# Substitutions in an antibody Fv against the CB076 protein

Target, the CB076 protein from Eutheria: MAAKEVTITVRLIRSFEHRNFKPVVYHGINLDQTVKEFIVFLKQDVLLRTNLPPPLRNYKYDKLKIIHQAHKAKTNELVLSLEDDDRLLLKEDSTLRAAGIANETEIAFFCEEDYKKYKANPISSW

Starting Fv: VH: QVQLVQSGAEVKKPGASVKVSCKASGYAFTAIAINWMRQAPGQGLEWMGWIFATNRRIKYADKFQGRVTFTLDTSISTAYMELSRLRSDDTAVYYCARPDETILIIAYWGQGTLVTVSS VL: DVVMTQSPLSLPVTLGQPASISCRSSQSVTEDDGVTPLHWYLQKPGQSPQLLIYKASNRASGVPDRFSGSGSGTDFTLKISRVEAEDVGVYYCMQDLEFRGTFGQGTKLEIK

Computed backbone of the complex, before any changes:
């Protein structure tokens, strides 16, 4: 695929504590759009996915964070690493390219409010 | 300020096609689906489908499947609806519309385009 | 497809009096998480539709508080506590469960 359009995986995180998440693959994504534009697109696209359970479809996703392979190797990090927010949280006015998104990148899509609560007290309750 | 401005009224004969344009401004055109509706004279609203530019997803209402085509030209922020094999009961005002980006419910409508199909 | 049935279809109202419009769906439009994608639109004469109420009971931005919506499952109601001249038009309920939108037939509100 040309660098202009890529395939990415978006991990929809409904719950950090209960490890409730589902990956969705997106093809043909233009890297020159802004993160803000992409968030609006994702919010609406997720609502349109009738194969997702309603709790996952209707949730208040509002933030994106890159999921690195090194973080995924840790056995205790089943949903999303709490490290490196300063580098890996996507800034809304950056392009996807400038934010570090490339072909086959995996990103988490989640509620910022719930992430902050979990980060302050990262207890799994399952 | 979000605006959706549609092309002017058209008169067509049965069997022809019509292509209605909807020029968007005031927002990032590719981020939000464009919906199409129509309203026959003296009748209610009828949903025709939607299109996303970003991942090229399209949904057509079953009634129009096979006769309607939605396209976009992102270089001029314009959506198109083409309806083929027109019949007299396709006479209607055709609307483009999009959701509000916060509540994600259709809230912004074009001014409507009257398409008259007469034999 | 989900069929939306409105009553009344014609609603003459005296200025300043309340009005009530009913909308019934052929199947529940309340999702498993309690969300109800049932919306109300007003189409004033010569204008495009405008959103009044979304998700059964939430007023859209700029809509006066004399408009309220209620209901769940299959039965929904739009109420106007005190009808004003500017409220004339056709009211539509609309459901968009699974983004397959359908509208009611419309209720024409007129000042008598």
């Amino acid at each position: 695929m040309a660098a202009k359009e890529v395939t990415i995986t978006v991990r929809l995180i409904r719950s950090f504590e209960h490890r409730n998440f589902k990956p969705v693959v997106y093809h043909g994504i233009n890297l020159d759009q802004t993160v803000k534009e992409f968030i609006v697109f994702l919010k609406q696209d997720v609502l349109l996915r009738t194969n997702l359970p309603p709790p996952l479809r209707n949730y208040k996703y509002d933030k994106l964070k890159i999921i690195h392979q090194a973080h995924k190797a840790k056995t205790n990090e089943l949903v999303l690493s709490l490290e490196d927010d300063d580098r890996l949280l996507l800034k809304e006015d950056s392009t996807l390219r400038a934010a570090g998104i490339a072909n086959e990148t995996e990103i988490a899509f989640f509620c910022e409010e719930d992430y902050k609560k979990y980060k302050a007290n990262p207890i799994s309750s399952w | 300020q979000v605006q959706l401005v549609q092309s002017g009224a058209e008169v067509k004969k049965p069997g022809a096609s019509v292509k209605v344009s909807c020029k968007a401004s005031g927002y990032a055109f590719t981020a939000i689906a464009i919906n199409w509706m129509r309203q026959a004279p003296g009748q209610g609203l009828e949903w025709m489908g939607w299109i996303f530019a970003t991942n090229r997803r399209i949904k057509y209402a079953d009634k129009f499947q096979g006769r309607v085509t939605f396209t976009l030209d992102t270089s001029i922020s314009t959506a198109y609806m083409e309806l083929s094999r027109l019949r007299s009961d396709d006479t209607a005002v055709y609307y483009c519309a999009r959701p509000d980006e916060t509540i994600l419910i259709i809230a912004y409508w074009g001014q409507g385009t009257l398409v008259t199909v007469s034999s | 497809d989900v069929v939306m049935t409105q009553s009344p279809l014609s609603l003459p109202v005296t200025l300043g009096q309340p009005a009530s419009i009913s909308c019934r769906s052929s199947q529940s439009v309340t999702e498993d998480d309690g969300v109800t994608p049932l919306h109300w639109y007003l189409q004033k004469p010569g204008q495009s539709p405008q959103l009044l109420i979304y998700k059964a009971s939430n007023r859209a931005s700029g809509v006066p508080d004399r408009f309220s919506g209620s209901g769940s499952g299959t039965d929904f109601t739009l109420k106007i506590s005190r009808v004003e001249a500017e409220d004339v038009g056709v009211y539509y309920c609309m459901q968009d469960l699974e983004f397959r939108g359908t509208f009611g037939q419309g209720t024409k509100l007129e000042i008598k």

The site centered on two helical stretches of the target, Glu37 to Leu48 and Pro54 to Asn58. The heavy chain covered the first, while the light chain reached from target Leu48 across the connecting loop to the second. Numbering is sequential along each chain and follows no antibody scheme. All structures and binding outcomes here were computed, and none was measured.

## Heavy- and light-chain contacts across the site

The heavy-chain Ala31Tyr + Leu104Arg variant was built from the starting Fv and was predicted to be the weaker binder. Heavy-chain Ala31 had only grazed target Glu37, Val40, Phe41 and Gln44, whereas heavy-chain Leu104 had rested against target Lys43, Gln44 and Leu47. The variant could not be placed reliably. Arginine may have been a poor neighbor for a lysine and a leucine, but this pair alone could not show which substitution was responsible. The start remained the parent sequence, meaning the best design so far.

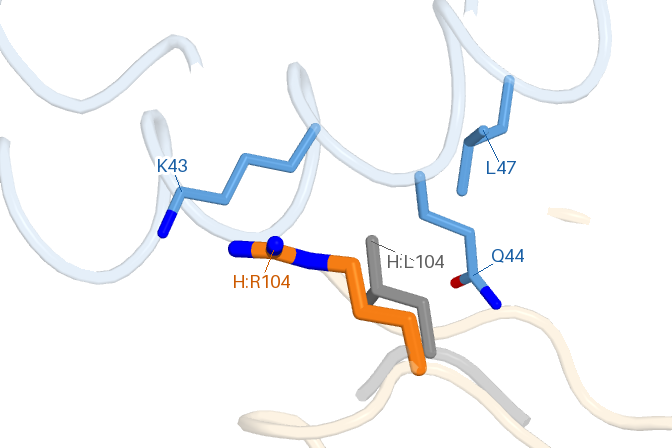
Heavy-chain Leu104Arg laid onto the earlier pose, with the old side chain gray, the new one orange, and target Lys43, Gln44 and Leu47 blue. Throughout, dashed lines are the polar contacts of just the one model drawn; a bond that most other predictions lack is treated as absent in the text.

After light-chain Glu31His + Phe99Ala, modelled binding moved upward, and both substitutions were carried forward. Light-chain His31 still lay against target Pro54, but lacked the glutamate's salt bridge to target Arg57 and hydrogen bond to target Asn58. Light-chain Glu98 left target Thr50 and took over that salt bridge, while light-chain Asp33 lost its packing against target Pro54.

Light-chain Ala99 retained contact with target Leu48, whose backbone gained a hydrogen bond from heavy-chain Arg57. Removing the bulky ring may have let the neighbors settle, though neither substitution was tested alone here.

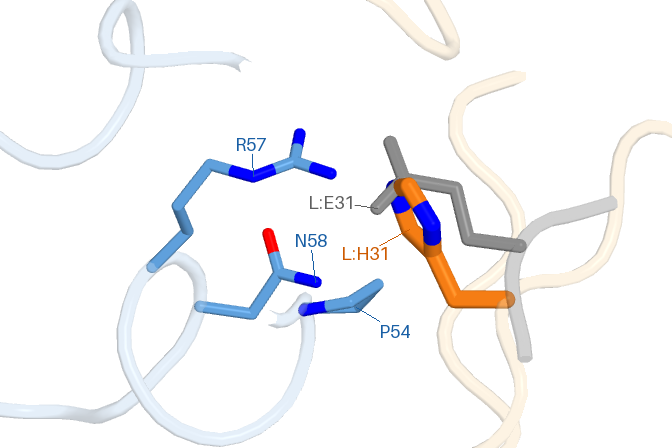
Light-chain Glu31His beside target Pro54, Arg57 and Asn58.

For heavy-chain Arg57Tyr, the predicted outcome was a large loss of affinity. The arginine had formed a salt bridge with target Asp45 as well as the hydrogen bond to the target Leu48 backbone. No dependable pose emerged with tyrosine, which cannot supply a positive charge. Those interactions apparently outweighed any repulsion from nearby target Arg49.

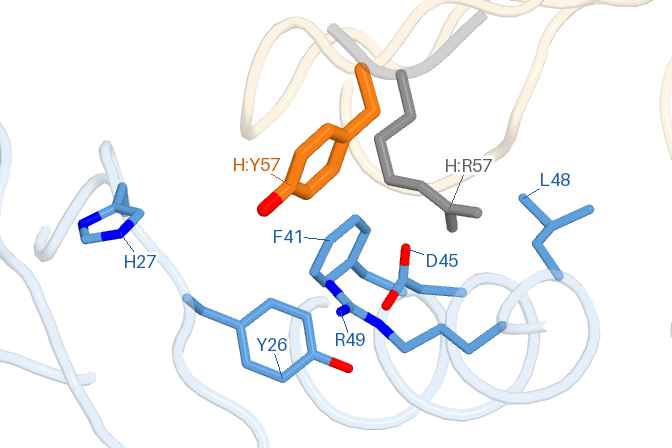
Heavy-chain Arg57Tyr with target Tyr26, His27, Phe41, Asp45, Leu48 and Arg49.

## The heavy-chain loops near target Glu37 and Gln44

With heavy-chain Ala31Tyr alone, the complex was predicted to form about as readily as before, so the parent sequence kept alanine. Tyrosine turned glancing contacts into packing against target Glu37 and Val40, and its backbone hydrogen-bonded to target Gln44. Light-chain His31 gained a hydrogen bond to target Asn58, while heavy-chain Ala28 lost contact with target Glu37. Tolerance of tyrosine here suggested that Leu104Arg had caused the earlier loss, although the parent sequences differed.

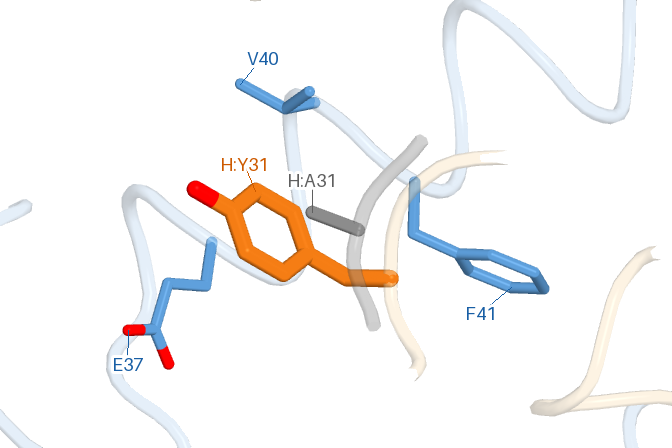
Heavy-chain Ala31Tyr beside target Glu37, Val40 and Phe41.

Heavy-chain Pro99Asn was computed to be unfavorable. Both residues merely brushed target Gln44, so the contacts did not explain the result. Proline restricts the backbone, and it may have helped hold CDR-H3 in a useful shape.

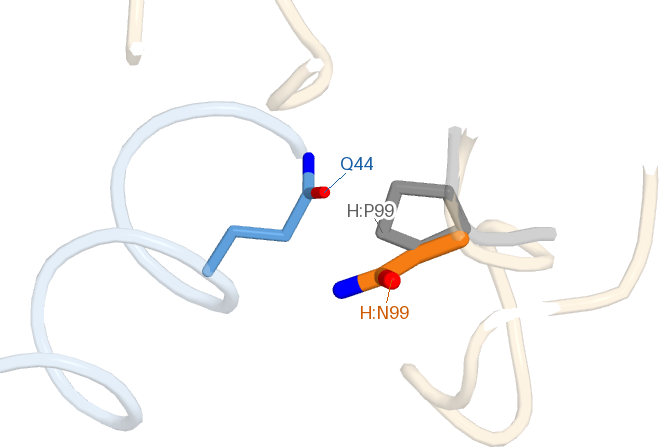
Heavy-chain Pro99Asn near target Gln44.

Heavy-chain Ala28Asn came out roughly level with the parent sequence in the prediction and was not kept. Asparagine preserved alanine's packing against target Glu37 and added a hydrogen bond to it. Such a bond can bring little benefit when both partners must give up bonds to water, which may have applied here.

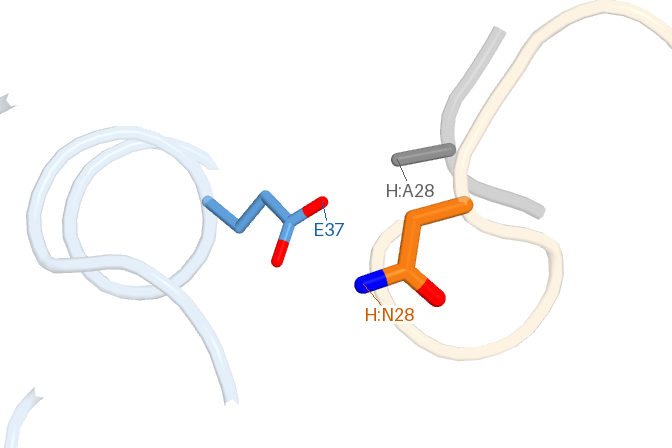
Heavy-chain Ala28Asn beside target Glu37.

## Target Leu48 and the surrounding CDRs

The heavy-chain Trp50Met variant was modelled as a weaker binder than the parent sequence. Methionine still touched target Leu48, but heavy-chain Asn55 lost its hydrogen bond to target Asp45. New contacts from heavy-chain Ala31 to target Glu37 and Gln44, and from light-chain His31 to target Asn58, did not compensate. The rigid tryptophan ring may have supported CDR-H2 better than a flexible side chain could.

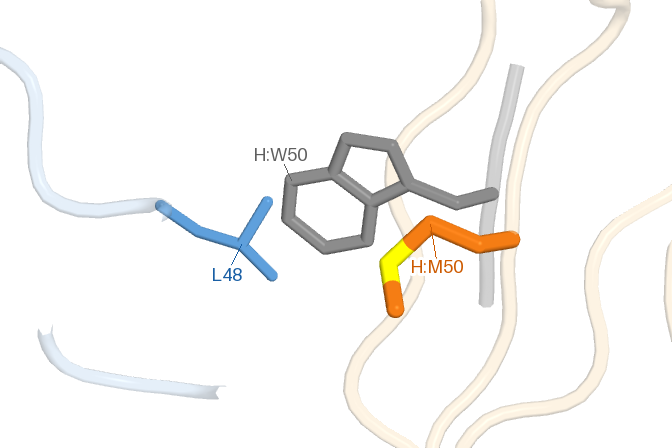
Heavy-chain Trp50Met beside target Leu48.

Following heavy-chain Ala31Arg + Pro99Ser, predicted binding moved downward. Heavy-chain Arg31 packed against target Glu37 and formed a salt bridge with it, while heavy-chain Ser99, like proline, hardly reached target Gln44. Heavy-chain Ile32 gained packing against target Gln44, but heavy-chain Ala28 and Asn55 lost theirs against target Glu37 and Phe41, respectively. Given Pro99Asn, the missing proline was a plausible cause, though the arginine's own effect remained unknown.

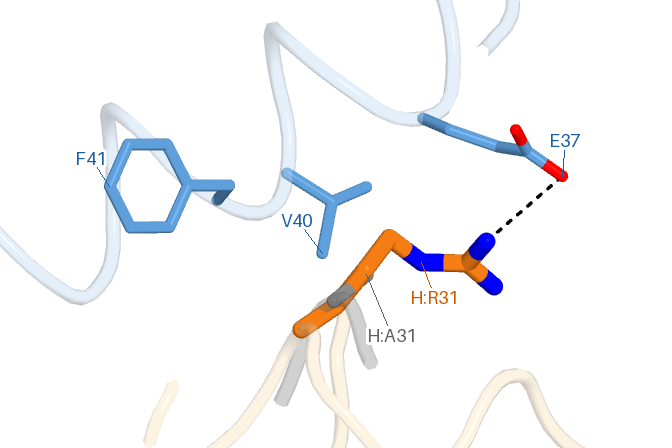
Heavy-chain Ala31Arg with target Glu37, Val40 and Phe41.

For heavy-chain Pro99Thr + light-chain Glu98Tyr, the computed result was a large drop in affinity. No trustworthy pose was obtained. The pair removed both the proline near target Gln44 and the glutamate that formed a salt bridge with target Arg57. Either loss could have mattered, and their shares could not be separated.

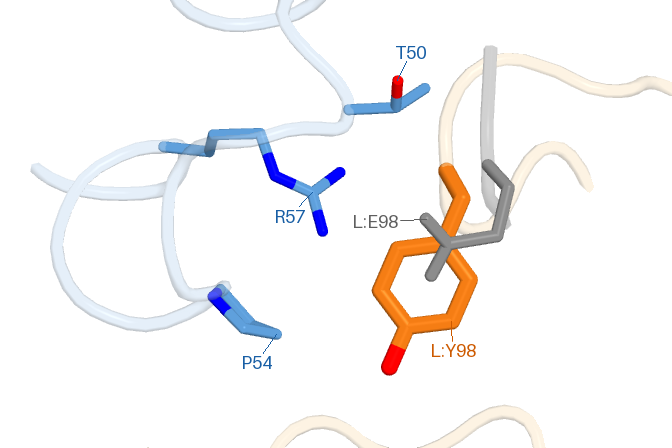
Light-chain Glu98Tyr with target Thr50, Pro54 and Arg57.

## CDR-H2 at target Phe41 and CDR-L1 at target Asn58

With heavy-chain Phe52Leu, the complex was predicted to form more readily, and this variant became the parent sequence. Leucine kept the ring's contacts with target Phe41, Gln44 and Asp45 but no longer reached target Leu48. Meanwhile, heavy-chain Ala31 gained packing against target Phe41, and heavy-chain Ala33 against target Gln44. The smaller side chain probably let CDR-H1 sit more snugly on the helix.

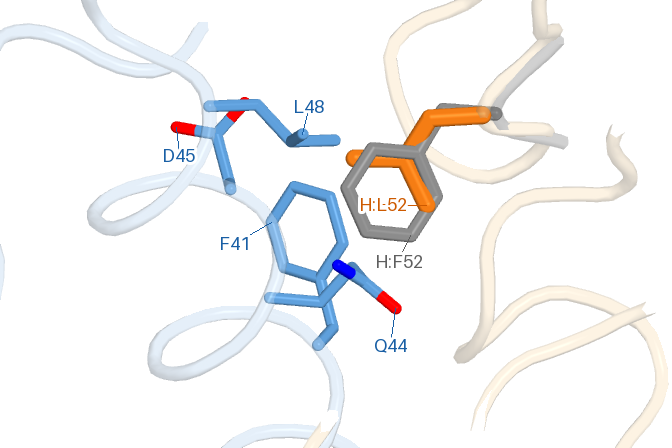
Heavy-chain Phe52Leu among target Phe41, Gln44, Asp45 and Leu48.

Light-chain Val35Gln was unfavorable in the model. Valine had sat against target Asn58, whereas glutamine scarcely touched it. The compact, branched side chain seemed to fit better than a longer polar one, even opposite a polar residue.

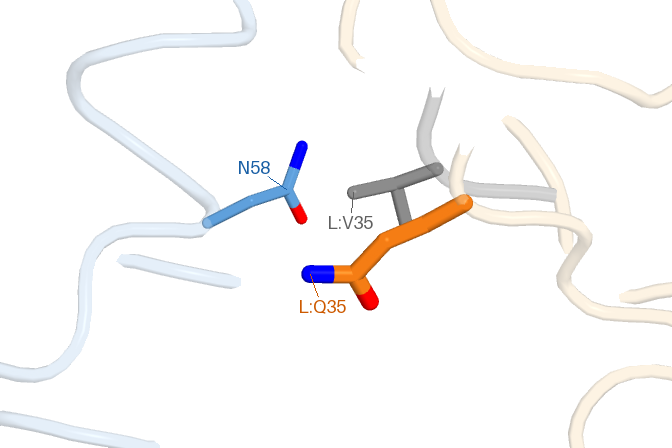
Light-chain Val35Gln beside target Asn58.

Heavy-chain Leu52Tyr was predicted to fall far behind the parent sequence. Leucine had fitted against target Phe41, Gln44 and Asp45, but the tyrosine variant had no reliable placement. The order at this position was thus leucine, then phenylalanine, with tyrosine apparently poorest. An aromatic ring may have crowded the helix, with the hydroxyl adding bulk and a polar group that was hard to bury.

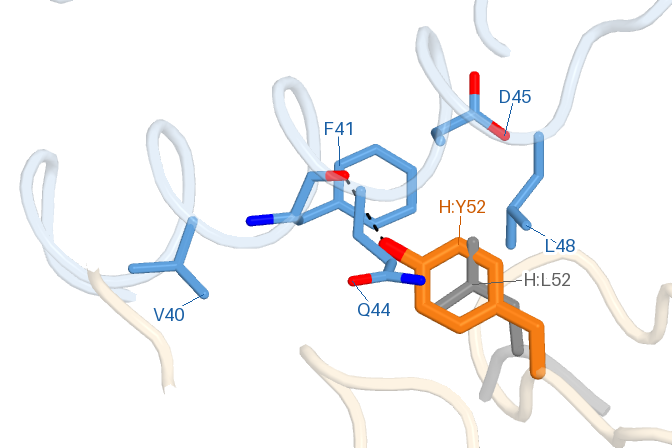
Heavy-chain Leu52Tyr with target Val40, Phe41, Gln44, Asp45 and Leu48.

The light-chain Asp33Asn variant, built from the same parent sequence, was the weaker predicted binder. In that parent's model, the aspartate lay against target Pro54 and Pro55 and hydrogen-bonded to target Asn58. Asparagine only skimmed these residues. Because the side chains are similar in size, the difference probably lay in charge or hydrogen bonding, as asparagine replaces an acceptor oxygen with a donor group.

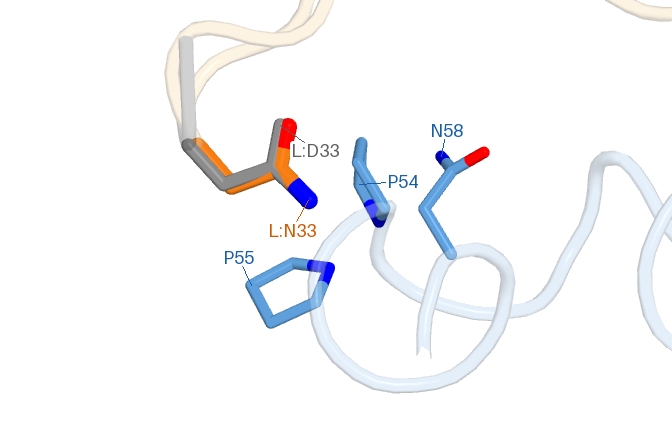
Light-chain Asp33Asn near target Pro54, Pro55 and Asn58.

## CDR-H1 at target Val40 and CDR-L1 at target Pro54

After heavy-chain Ile32Leu, computed binding rose, and the substitution joined the parent sequence. Isoleucine had packed against target Val40, and leucine reached target Gln44 as well. These residues are isomers, so the gain likely came from shape, with the branch point one carbon farther from the backbone.

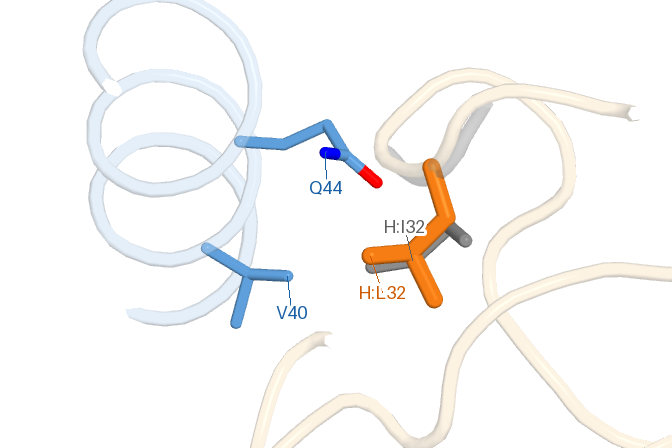
Heavy-chain Ile32Leu beside target Val40 and Gln44.

For light-chain His31Glu, the prediction was essentially no change in affinity, and histidine stayed. Glutamate kept the contact with target Pro54 and restored its salt bridge to target Arg57 and hydrogen bond to target Asn58. However, light-chain Glu98 gave up its own bridge and returned to target Thr50, so the glutamates appeared to be alternative partners for the same charge. This neutral reversal pointed to light-chain Phe99Ala as the likely source of the earlier paired gain.

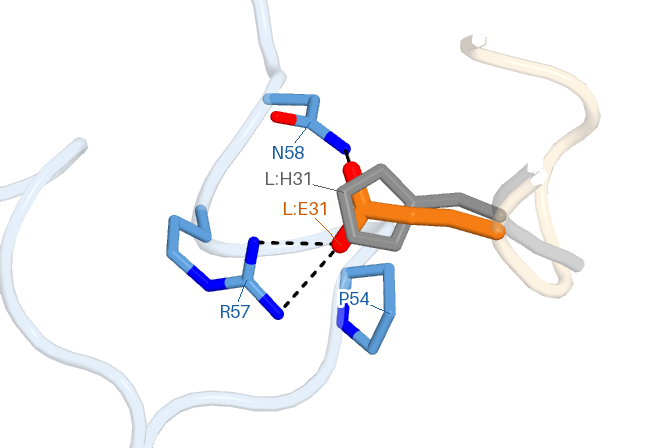
Light-chain His31Glu with target Pro54, Arg57 and Asn58.

With heavy-chain Leu32Met, the modelled complex formed less readily, so leucine was retained. Both residues contacted target Val40 and Gln44, leaving no visible explanation. Methionine's greater flexibility may have made it costlier to hold in place.

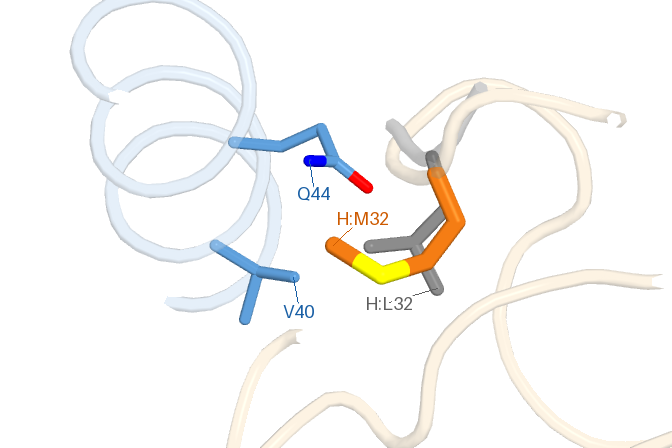
Heavy-chain Leu32Met beside target Val40 and Gln44.

## The interface as a whole

The best design carried heavy-chain Ile32Leu + Phe52Leu and light-chain Glu31His + Phe99Ala, and its predicted binding was far better than that of the start.

Its sequence: VH: QVQLVQSGAEVKKPGASVKVSCKASGYAFTALAINWMRQAPGQGLEWMGWILATNRRIKYADKFQGRVTFTLDTSISTAYMELSRLRSDDTAVYYCARPDETILIIAYWGQGTLVTVSS VL: DVVMTQSPLSLPVTLGQPASISCRSSQSVTHDDGVTPLHWYLQKPGQSPQLLIYKASNRASGVPDRFSGSGSGTDFTLKISRVEAEDVGVYYCMQDLEARGTFGQGTKLEIK

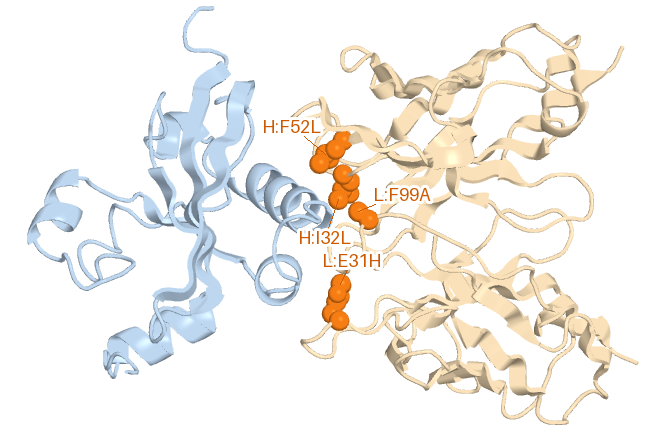
The final complex, with the target pale blue, the binder pale orange, and side chains that differ from the start as orange spheres.

Along target Val40 to Leu48, the predictions favored closely fitted nonpolar side chains: leucine at heavy-chain 32 and 52, tryptophan at heavy-chain 50, and probably leucine at heavy-chain 104 and a small alanine at light-chain 99. They also favored heavy-chain Pro99, despite its minimal contact.

Among polar contacts, the favored design met target Asp45 with heavy-chain Arg57 and Asn55, and target Arg57 with a light-chain glutamate, for which position 98 or 31 served. Target Asn58 was best matched by light-chain Asp33, with light-chain Val35 alongside.

The predictions argued against aromatic rings at heavy-chain 52, tyrosine at heavy-chain 57, methionine at heavy-chain 32 or 50, and the amide replacements at light-chain 33 and 35. Added contacts from heavy-chain 28 and 31 to target Glu37 brought no evident benefit. Overall, they favored refining the shape against the target helix while preserving the charged partners around it.